Modelled changes to a nanobody against PemK

The target is the growth inhibitor PemK from Sphingomonas: MTDFRPGALARVPFPYVDKNRLSHRPAVVVAVVPDGPEGPLLWVLMVTSAENPRWPGDIDVIDNHAAVGLPAPSLIRTAKIATVAARDAEWRGDIGPDLWAAVCERLGRHAQAWQSA

The starting nanobody, numbered straight along the chain: QVQLAESGGGLVQAGGSLRLSCAASGRLSRFLAMGWFRQAPGKERDFVAGINNLNDKTYYADSVKGRFTITRDNYKNTLYLQMDSLKPEDTAVYYCKGVTLDTATDDLYDVWGQGTLVTVSS

Predicted starting complex, target first:
């Protein structure tokens, strides 16, 4: 049984693509929500190609992508959190302490954007 | 879903202390961040103190640094604000906030408590 932890790299279903086709994408686990309606839920950040336009808060995984288990240069998209069922996710590794620290900092800014008027 | 309820407000003399509590109806782990805000009469709601639930880093408005301390107890599902060296300008209604994700829409949203009044007399 795989217990996900914050900072895990996972393959997750790509939401809102063709309902008749399964598609999976890399994602970073941010939190485990143990009391989901059909078992634990994961809050994840989708990982996308570094060739895509950047969003505010994207974290580059360019020169170190292979070291964290990503096959190509990538962006961790911290501005868009998604919910997936833990049972639908496959553990693939961990992004490591440096990238995790960057994720926490970016998510803190998103969650606290209006903390100072 | 998860609700927040503040308590611990009241009347205190300048230089005194109070501890505010914010009880959650569910697990604090449902929030990415939590914090305290305050609103004095006729003013906008201002940030006081916050905590990033992912790394436990804390943040304070300059006006309260060194006097206020935010903590949380995940066993009791309660966020606290210890307020020391209180001044008349700290008089306000204090609100607890949590930032969470709507699992149906994947949008972040704020959950607020009802507020608790703190009055600091000179």
């Amino acid at each position: 049984m795989t217990d996900f932890r914050p900072g895990a790299l996972a393959r997750v279903p790509f939401p809102y693509v063709d309902k008749n086709r399964l598609s999976h994408r890399p994602a970073v686990v941010v939190a485990v929500v143990p009391d989901g309606p059909e078992g634990p839920l994961l809050w994840v950040l989708m990982v996308t190609s570094a060739e895509n336009p950047r969003w505010p808060g994207d974290i580059d995984v360019i020169d170190n992508h292979a070291a964290v288990g990503l096959p190509a240069p990538s962006l961790i998209r911290t501005a868009k959190i998604a919910t997936v069922a833990a049972r639908d996710a496959e553990w693939r590794g961990d992004i490591g302490p440096d990238l995790w620290a960057a994720v926490c900092e970016r998510l803190g800014r998103h969650a606290q954007a209006w903390q100072s008027a | 879903q998860v609700q927040l309820a503040e308590s611990g407000g009241g009347l205190v003399q300048a230089g005194g202390s109070l501890r505010l509590s914010c009880a959650a109806s569910g697990r604090l782990s449902r929030f990415l961040a939590m914090g305290w805000f305050r609103q004095a009469p006729g003013k906008e709601r201002d940030f006081v103190a916050g905590i990033n639930n992912l790394n436990d880093k804390t943040y304070y408005a300059d006006s309260v640094k060194g006097r206020f301390t935010i903590t949380r107890d995940n066993y009791k599902n309660t966020l606290y604000l210890q307020m020391d060296s209180l001044k008349p300008e700290d008089t306000a209604v204090y609100y607890c906030k949590g930032v969470t994700l709507d699992t149906a829409t994947d949008d972040l949203y704020d959950v607020w408590g009802q507020g608790t009044l703190v009055t600091v007399s000179s």

Nothing here was measured in a lab; the structures were computed, and each effect was judged by how a model rated the interface.

The first step was S29M/R30P/D106N. In the binder's CDR1, S29 had no regular partner and R30 lay against target V33. D106, in CDR3, touched target A82 and hydrogen bonded to T83, including its backbone. Predicted binding was stronger, and this became the incumbent. M29 reached target W43, P30 sat against target A31, V33 and W43, and N106 kept the aspartate's contacts. Elsewhere, binder Y59 moved from target Q112 to W114, K97 gained a backbone hydrogen bond to target A113, and R27 left target P34. Nonpolar side chains plausibly suited the greasy strand surface around W43, though the credit belongs to the set.

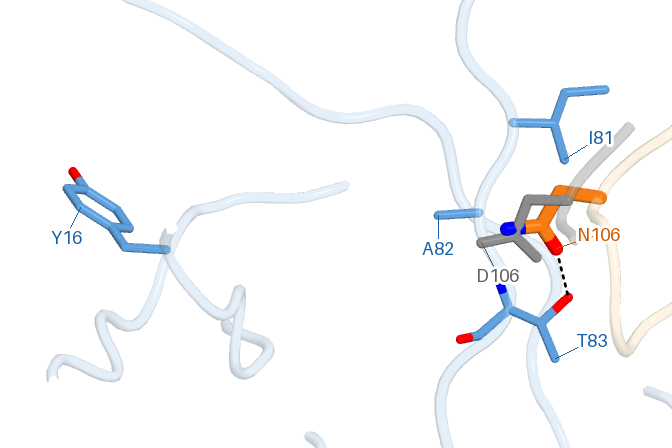
D106N beside target I81, A82 and T83, with the old side chain in gray, the new one in orange and target residues in blue. Each close-up shows one of several predicted models, with close polar atoms joined by dashes; only those that persist from model to model count as bonds in the text.

Next came Y59H/T103I/L108I. Binder Y59, in CDR2, rested on target W114. In CDR3, T103 touched target L41, W43 and T83, and L108 touched target A111. The variant came out behind in the prediction and was dropped. H59 still met W114, but I103 kept only T83, and I108 merely grazed target I81, while binder V99 picked up A111. The lost packing around L41 and W43 may explain it, since a more hydrophobic side chain helps only if its shape fits.

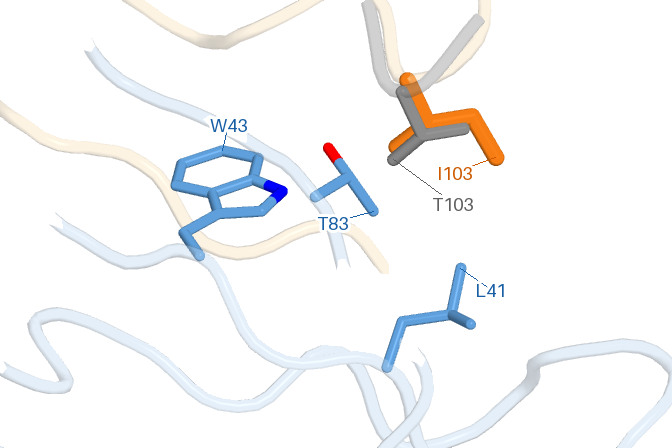
T103I with target L41, W43 and T83.

L32Y/G50Y/T103V followed. Binder L32, in CDR1, leaned on target W43, G50 in CDR2 just brushed target W114, and T103 had its contacts with target L41, W43 and T83. The calculation strongly disfavored this set. The model could not place the nanobody reliably, so there were no new contacts to read. Two tyrosines, one replacing a residue with no side chain, may have been too much bulk.

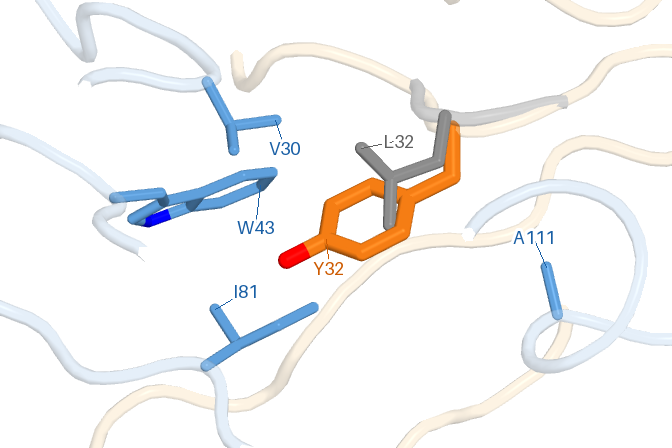
L32Y laid onto the earlier design's pose, near target V30, W43, I81 and A111.

The next step tried A33M/L101I/N106Q. Binder A33, in CDR1, touched target W114, L101 in CDR3 lay against target W43 and I81, and N106 hydrogen bonded to target T83. This was a far poorer predicted binder, with no dependable docking. Methionine needs more room than alanine, isoleucine branches closer to the backbone than leucine, and glutamine holds its amide one carbon further out. Any of these could have spoiled a close fit.

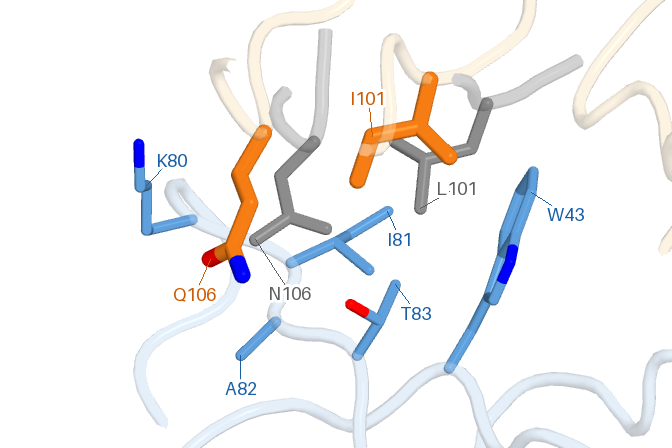
N106Q and L101I with target W43, I81, A82 and T83.

L32F/N52W/L54F changed CDR1 and CDR2 together. Binder L32 touched target W43, N52 hydrogen bonded to the backbone of target C104 and touched W114, and L54 sat among target V30, C104 and L107. Predicted binding was much weaker, and the complex had no settled arrangement. The rings probably crowded the target's helix and neighboring strands, and tryptophan was unlikely to reproduce the asparagine's hydrogen bond.

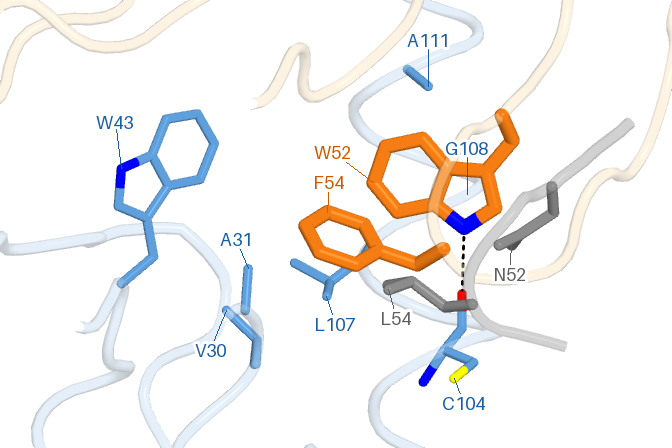
L54F and N52W near target V30, C104, L107 and G108.

K97R/T100S/L101A stayed within CDR3. Binder K97 touched target A113 and hydrogen bonded to its backbone, T100 skimmed target W43, and L101 covered target W43 and I81. The design fell far behind in the prediction, without a trustworthy placement. Alanine would leave that hydrophobic patch largely uncovered, which is a likely cost, although the other two changes were not tested apart from it.

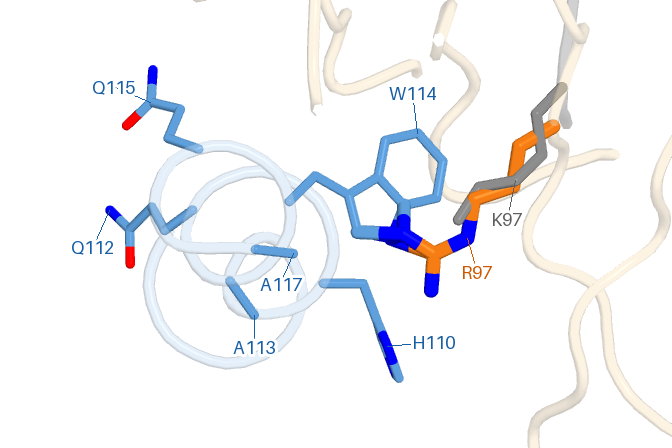
K97R near target H110, A113, W114 and Q115.

Then came L32I/A33V/Y59F. Binder L32 was on target W43, while A33 and Y59 both touched target W114. The calculation favored this variant, making it the new incumbent. I32 now met target L107, V33 nestled among target G108, H110, A111 and W114, and F59 lay along target A111, Q112 and Q115. Binder Y60 gained a backbone hydrogen bond to Q115, and K97 and V99 closed on W114, while K97 gave up A113 and T103 lost W43. The nanobody appeared to seat more fully on the helix. Glycine and alanine leave a shallow spot on a helix face, which a compact valine could reasonably fill, but no change was isolated.

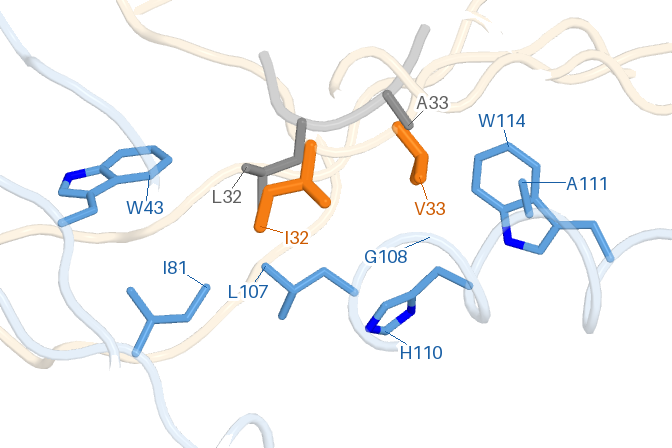
A33V and L32I with target W43, L107, G108, H110, A111 and W114.

From that design, the next step was L28V/I32V/D107E. In the binder's CDR1, L28 touched target P34 and I32 touched target L107; D107, in CDR3, had no lasting contact. Predicted binding was weaker, so the incumbent stayed. V28 lost P34 and only brushed target V33, V32 touched both W43 and L107, and E107 remained unengaged. Binder L108 gained target I81 while T103 lost target L41. Valine may have been too short at 28, though the contacts showed gains as well as losses.

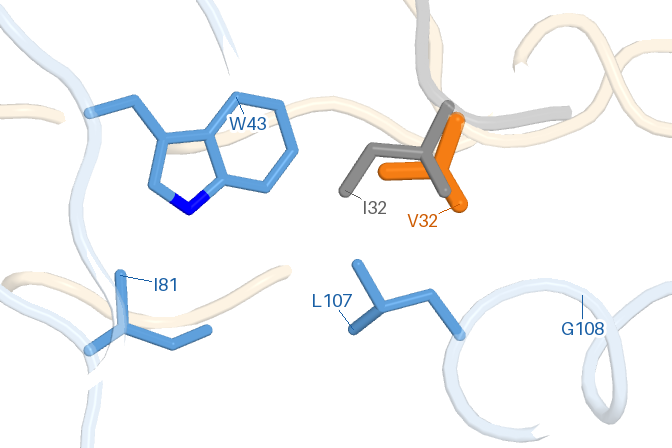
I32V with target W43, I81, L107 and G108.

N52Y/F59Y/L101F came next. Binder N52 hydrogen bonded to the backbone of target C104 and touched G108, F59 lay on target A111, Q112 and Q115, and L101 met target W43 and I81. It was a much poorer predicted binder, and the model found no convincing complex. Tyrosine at 59 had been tolerated earlier, so suspicion falls more on the new rings at 52 and 101, where smaller residues had fitted closely.

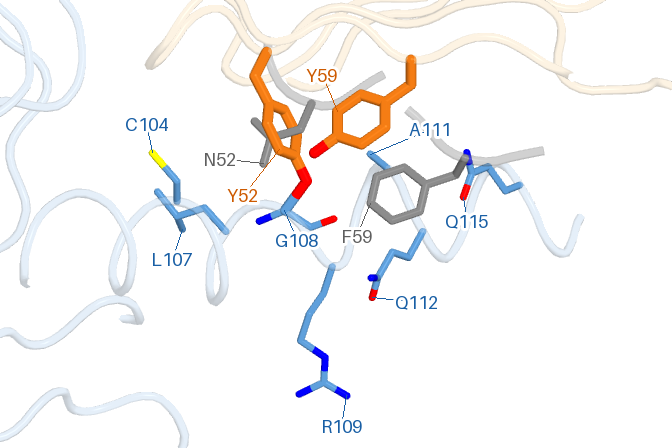
N52Y and F59Y along target C104, G108, A111, Q112 and Q115.

In I32F/L54F/F59S, all the replaced residues faced the target's helix: binder I32 at L107, L54 at C104 and L107, and F59 at A111, Q112 and Q115. The prediction put it far behind, with the docking unresolved. Phenylalanine at both 32 and 54 had appeared in an earlier losing set, again suggesting limited room, and serine would remove most of the surface that F59 offered.

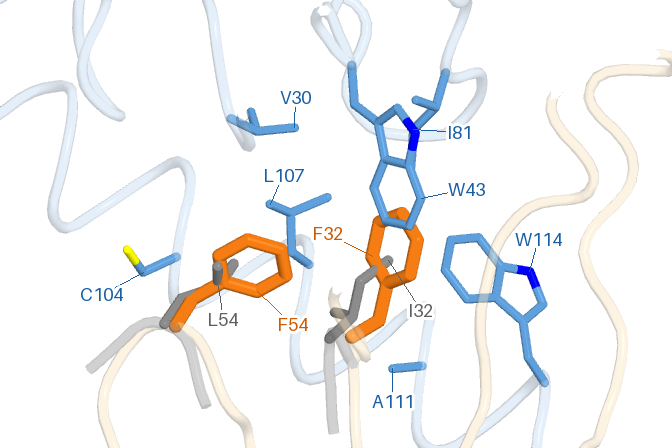
L54F and I32F near target V30, W43, C104 and L107.

R27H/L28I/M29S altered a continuous stretch of CDR1. Binder R27 loosely skirted target V33, D35, G36, P37 and L41, L28 touched target P34, and M29 touched target W43. The calculation heavily disfavored it. None of the new residues held a consistent contact. Further away, binder V33 lost target H110, F47 lost target Q115, and F59 lost target A111. Releasing this end of the loop seemingly loosened the fit on the helix too.

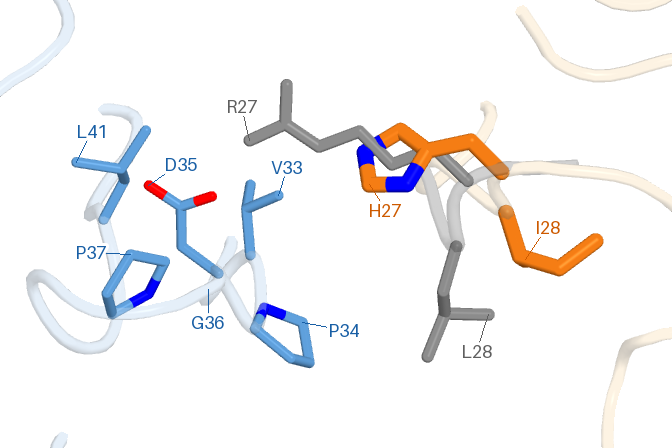
R27H and L28I beside target V33, P34, D35 and L41.

The following step was G35K/F59L/L108N. Binder G35, at the end of CDR1, lay at the edge of target W114, F59 covered target A111, Q112 and Q115, and L108 touched target H110. Predicted binding dropped sharply, and no reliable complex emerged. A lysine at 35 may have put bulk and charge in the space W114 needed, while the other changes trimmed nonpolar surface facing the helix.

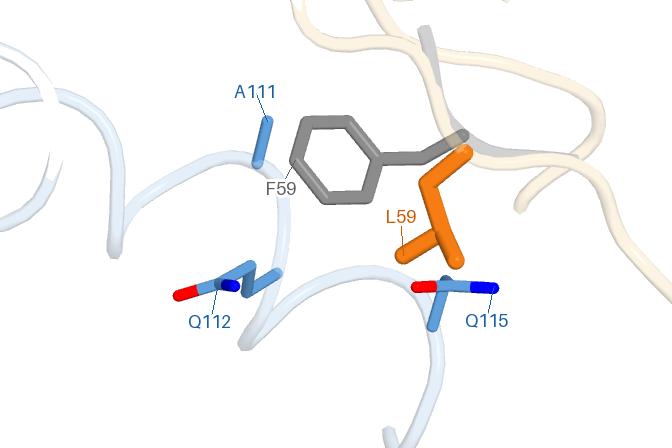
F59L laid onto the earlier design's pose, with target A111, Q112 and Q115.

P30F/K97W/N106L was tried next. Binder P30 sat on target A31, V33 and W43, K97 lay against target W114, and N106 touched target A82 and hydrogen bonded to T83. This came out far behind in the prediction, and the nanobody's position was uncertain. Leucine has no side-chain group for hydrogen bonding, and phenylalanine lacks proline's restraint on the loop. Either loss could have mattered, as could the bulk of tryptophan.

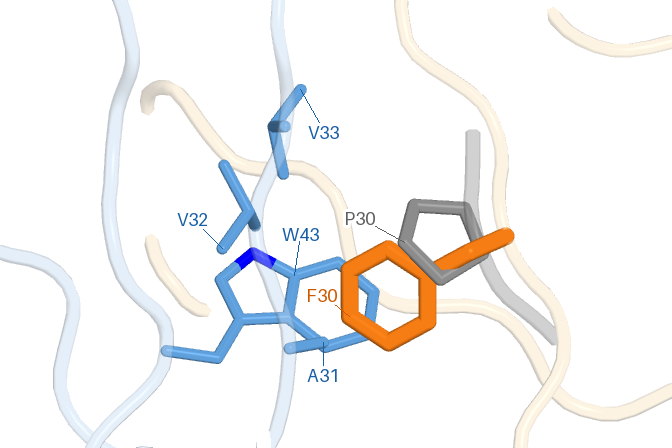
P30F laid onto the earlier design's pose, with target A31, V32, V33 and W43.

With M29L/K57L/L101F, the old residues were binder M29 on target W43, K57 in CDR2 with no regular partner, and L101 on target W43 and I81. The result was a far poorer predicted binder that the model could not dock with confidence. Every replacement of L101 had now come in a badly losing set, hinting that leucine's shape mattered, though other changes always came along.

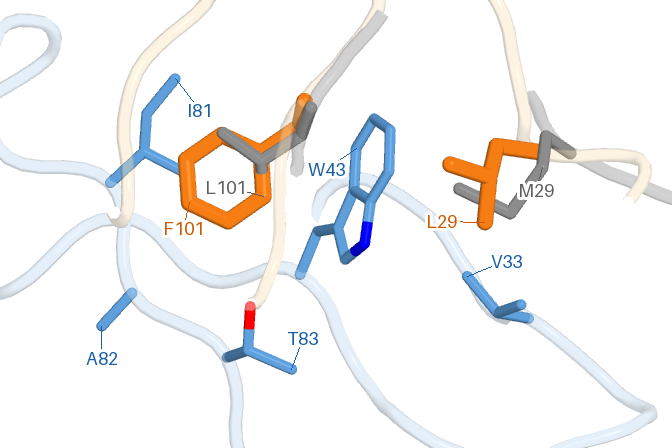
L101F and M29L near target V33, W43 and I81.

D56G/T58L/A104V changed binder D56 and T58 in CDR2 and A104 in CDR3, none of which made steady contact with the target. The variant came out ahead in the prediction and took over as incumbent. The new residues stayed clear of the target too, so contacts do not explain the gain. An effect on loop shape is possible, for instance glycine easing the CDR2 turn, but that is a guess.

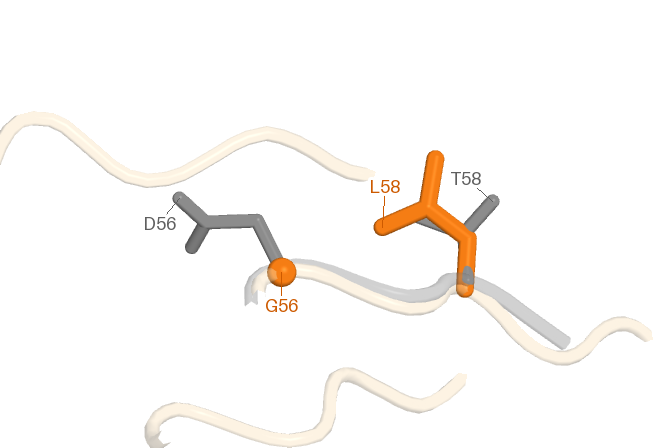
D56G and T58L, with no target residue close enough to be drawn.

L28R/I32N/G35N returned to CDR1, where binder L28 touched target P34, I32 touched target L107, and G35 lightly met target W114. Predicted binding was much weaker, with no credible placement, and the set was discarded. Polar and charged groups facing these nonpolar residues would probably give up water without finding good partners.

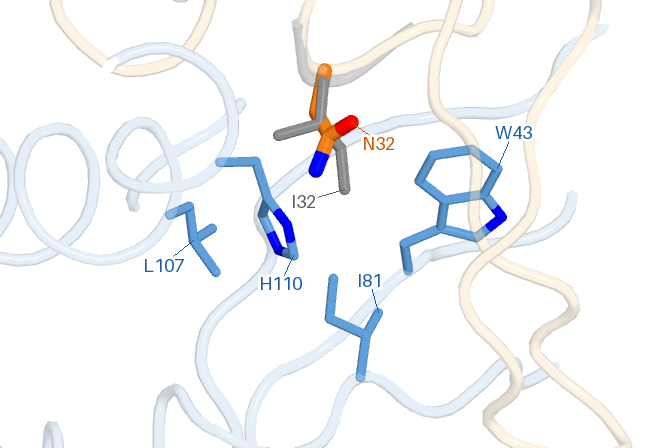
I32N laid onto the earlier design's pose, near target W43, I81, L107 and H110.

The best design overall carried S29M/R30P/D106N, L32I/A33V/Y59F and D56G/T58L/A104V. It was a far better predicted binder than the start, with a confidently modelled interface.

Its sequence was: QVQLAESGGGLVQAGGSLRLSCAASGRLMPFIVMGWFRQAPGKERDFVAGINNLNGKLFYADSVKGRFTITRDNYKNTLYLQMDSLKPEDTAVYYCKGVTLDTVTNDLYDVWGQGTLVTVSS

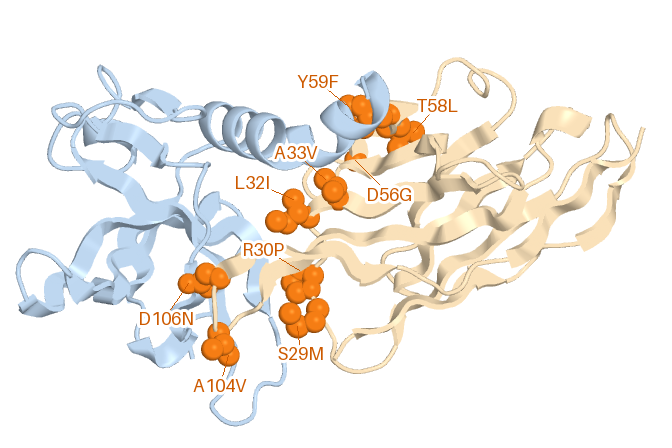
The whole final complex, with the target in pale blue, the binder in pale orange and side chains that differ from the start as orange spheres.

The predictions favored close, mostly nonpolar coverage of both the target's helix and its strands. Along the helix from target C104 to Q115, that meant medium aliphatic residues at binder 32 and 54, a compact valine at 33, phenylalanine at 59, and asparagine at 52 for the backbone hydrogen bond to C104. Target W114 was surrounded by binder V33, F37, F47, K97 and V99, with glycine kept at 35. On the strands and adjoining loops, the calculation favored binder L28 at target P34, P30 and L101 at target W43, T103 at target L41 and T83, and a short hydrogen-bonding side chain such as asparagine at 106, also facing T83.

Since changes always came in sets, the warnings are patterns rather than isolated effects. The predictions disfavored sets that put large rings at binder 30, 32, 50, 52, 54, 97 or 101, added polar groups at 28, 32 or 35, or replaced L28 or L101, even with isoleucine.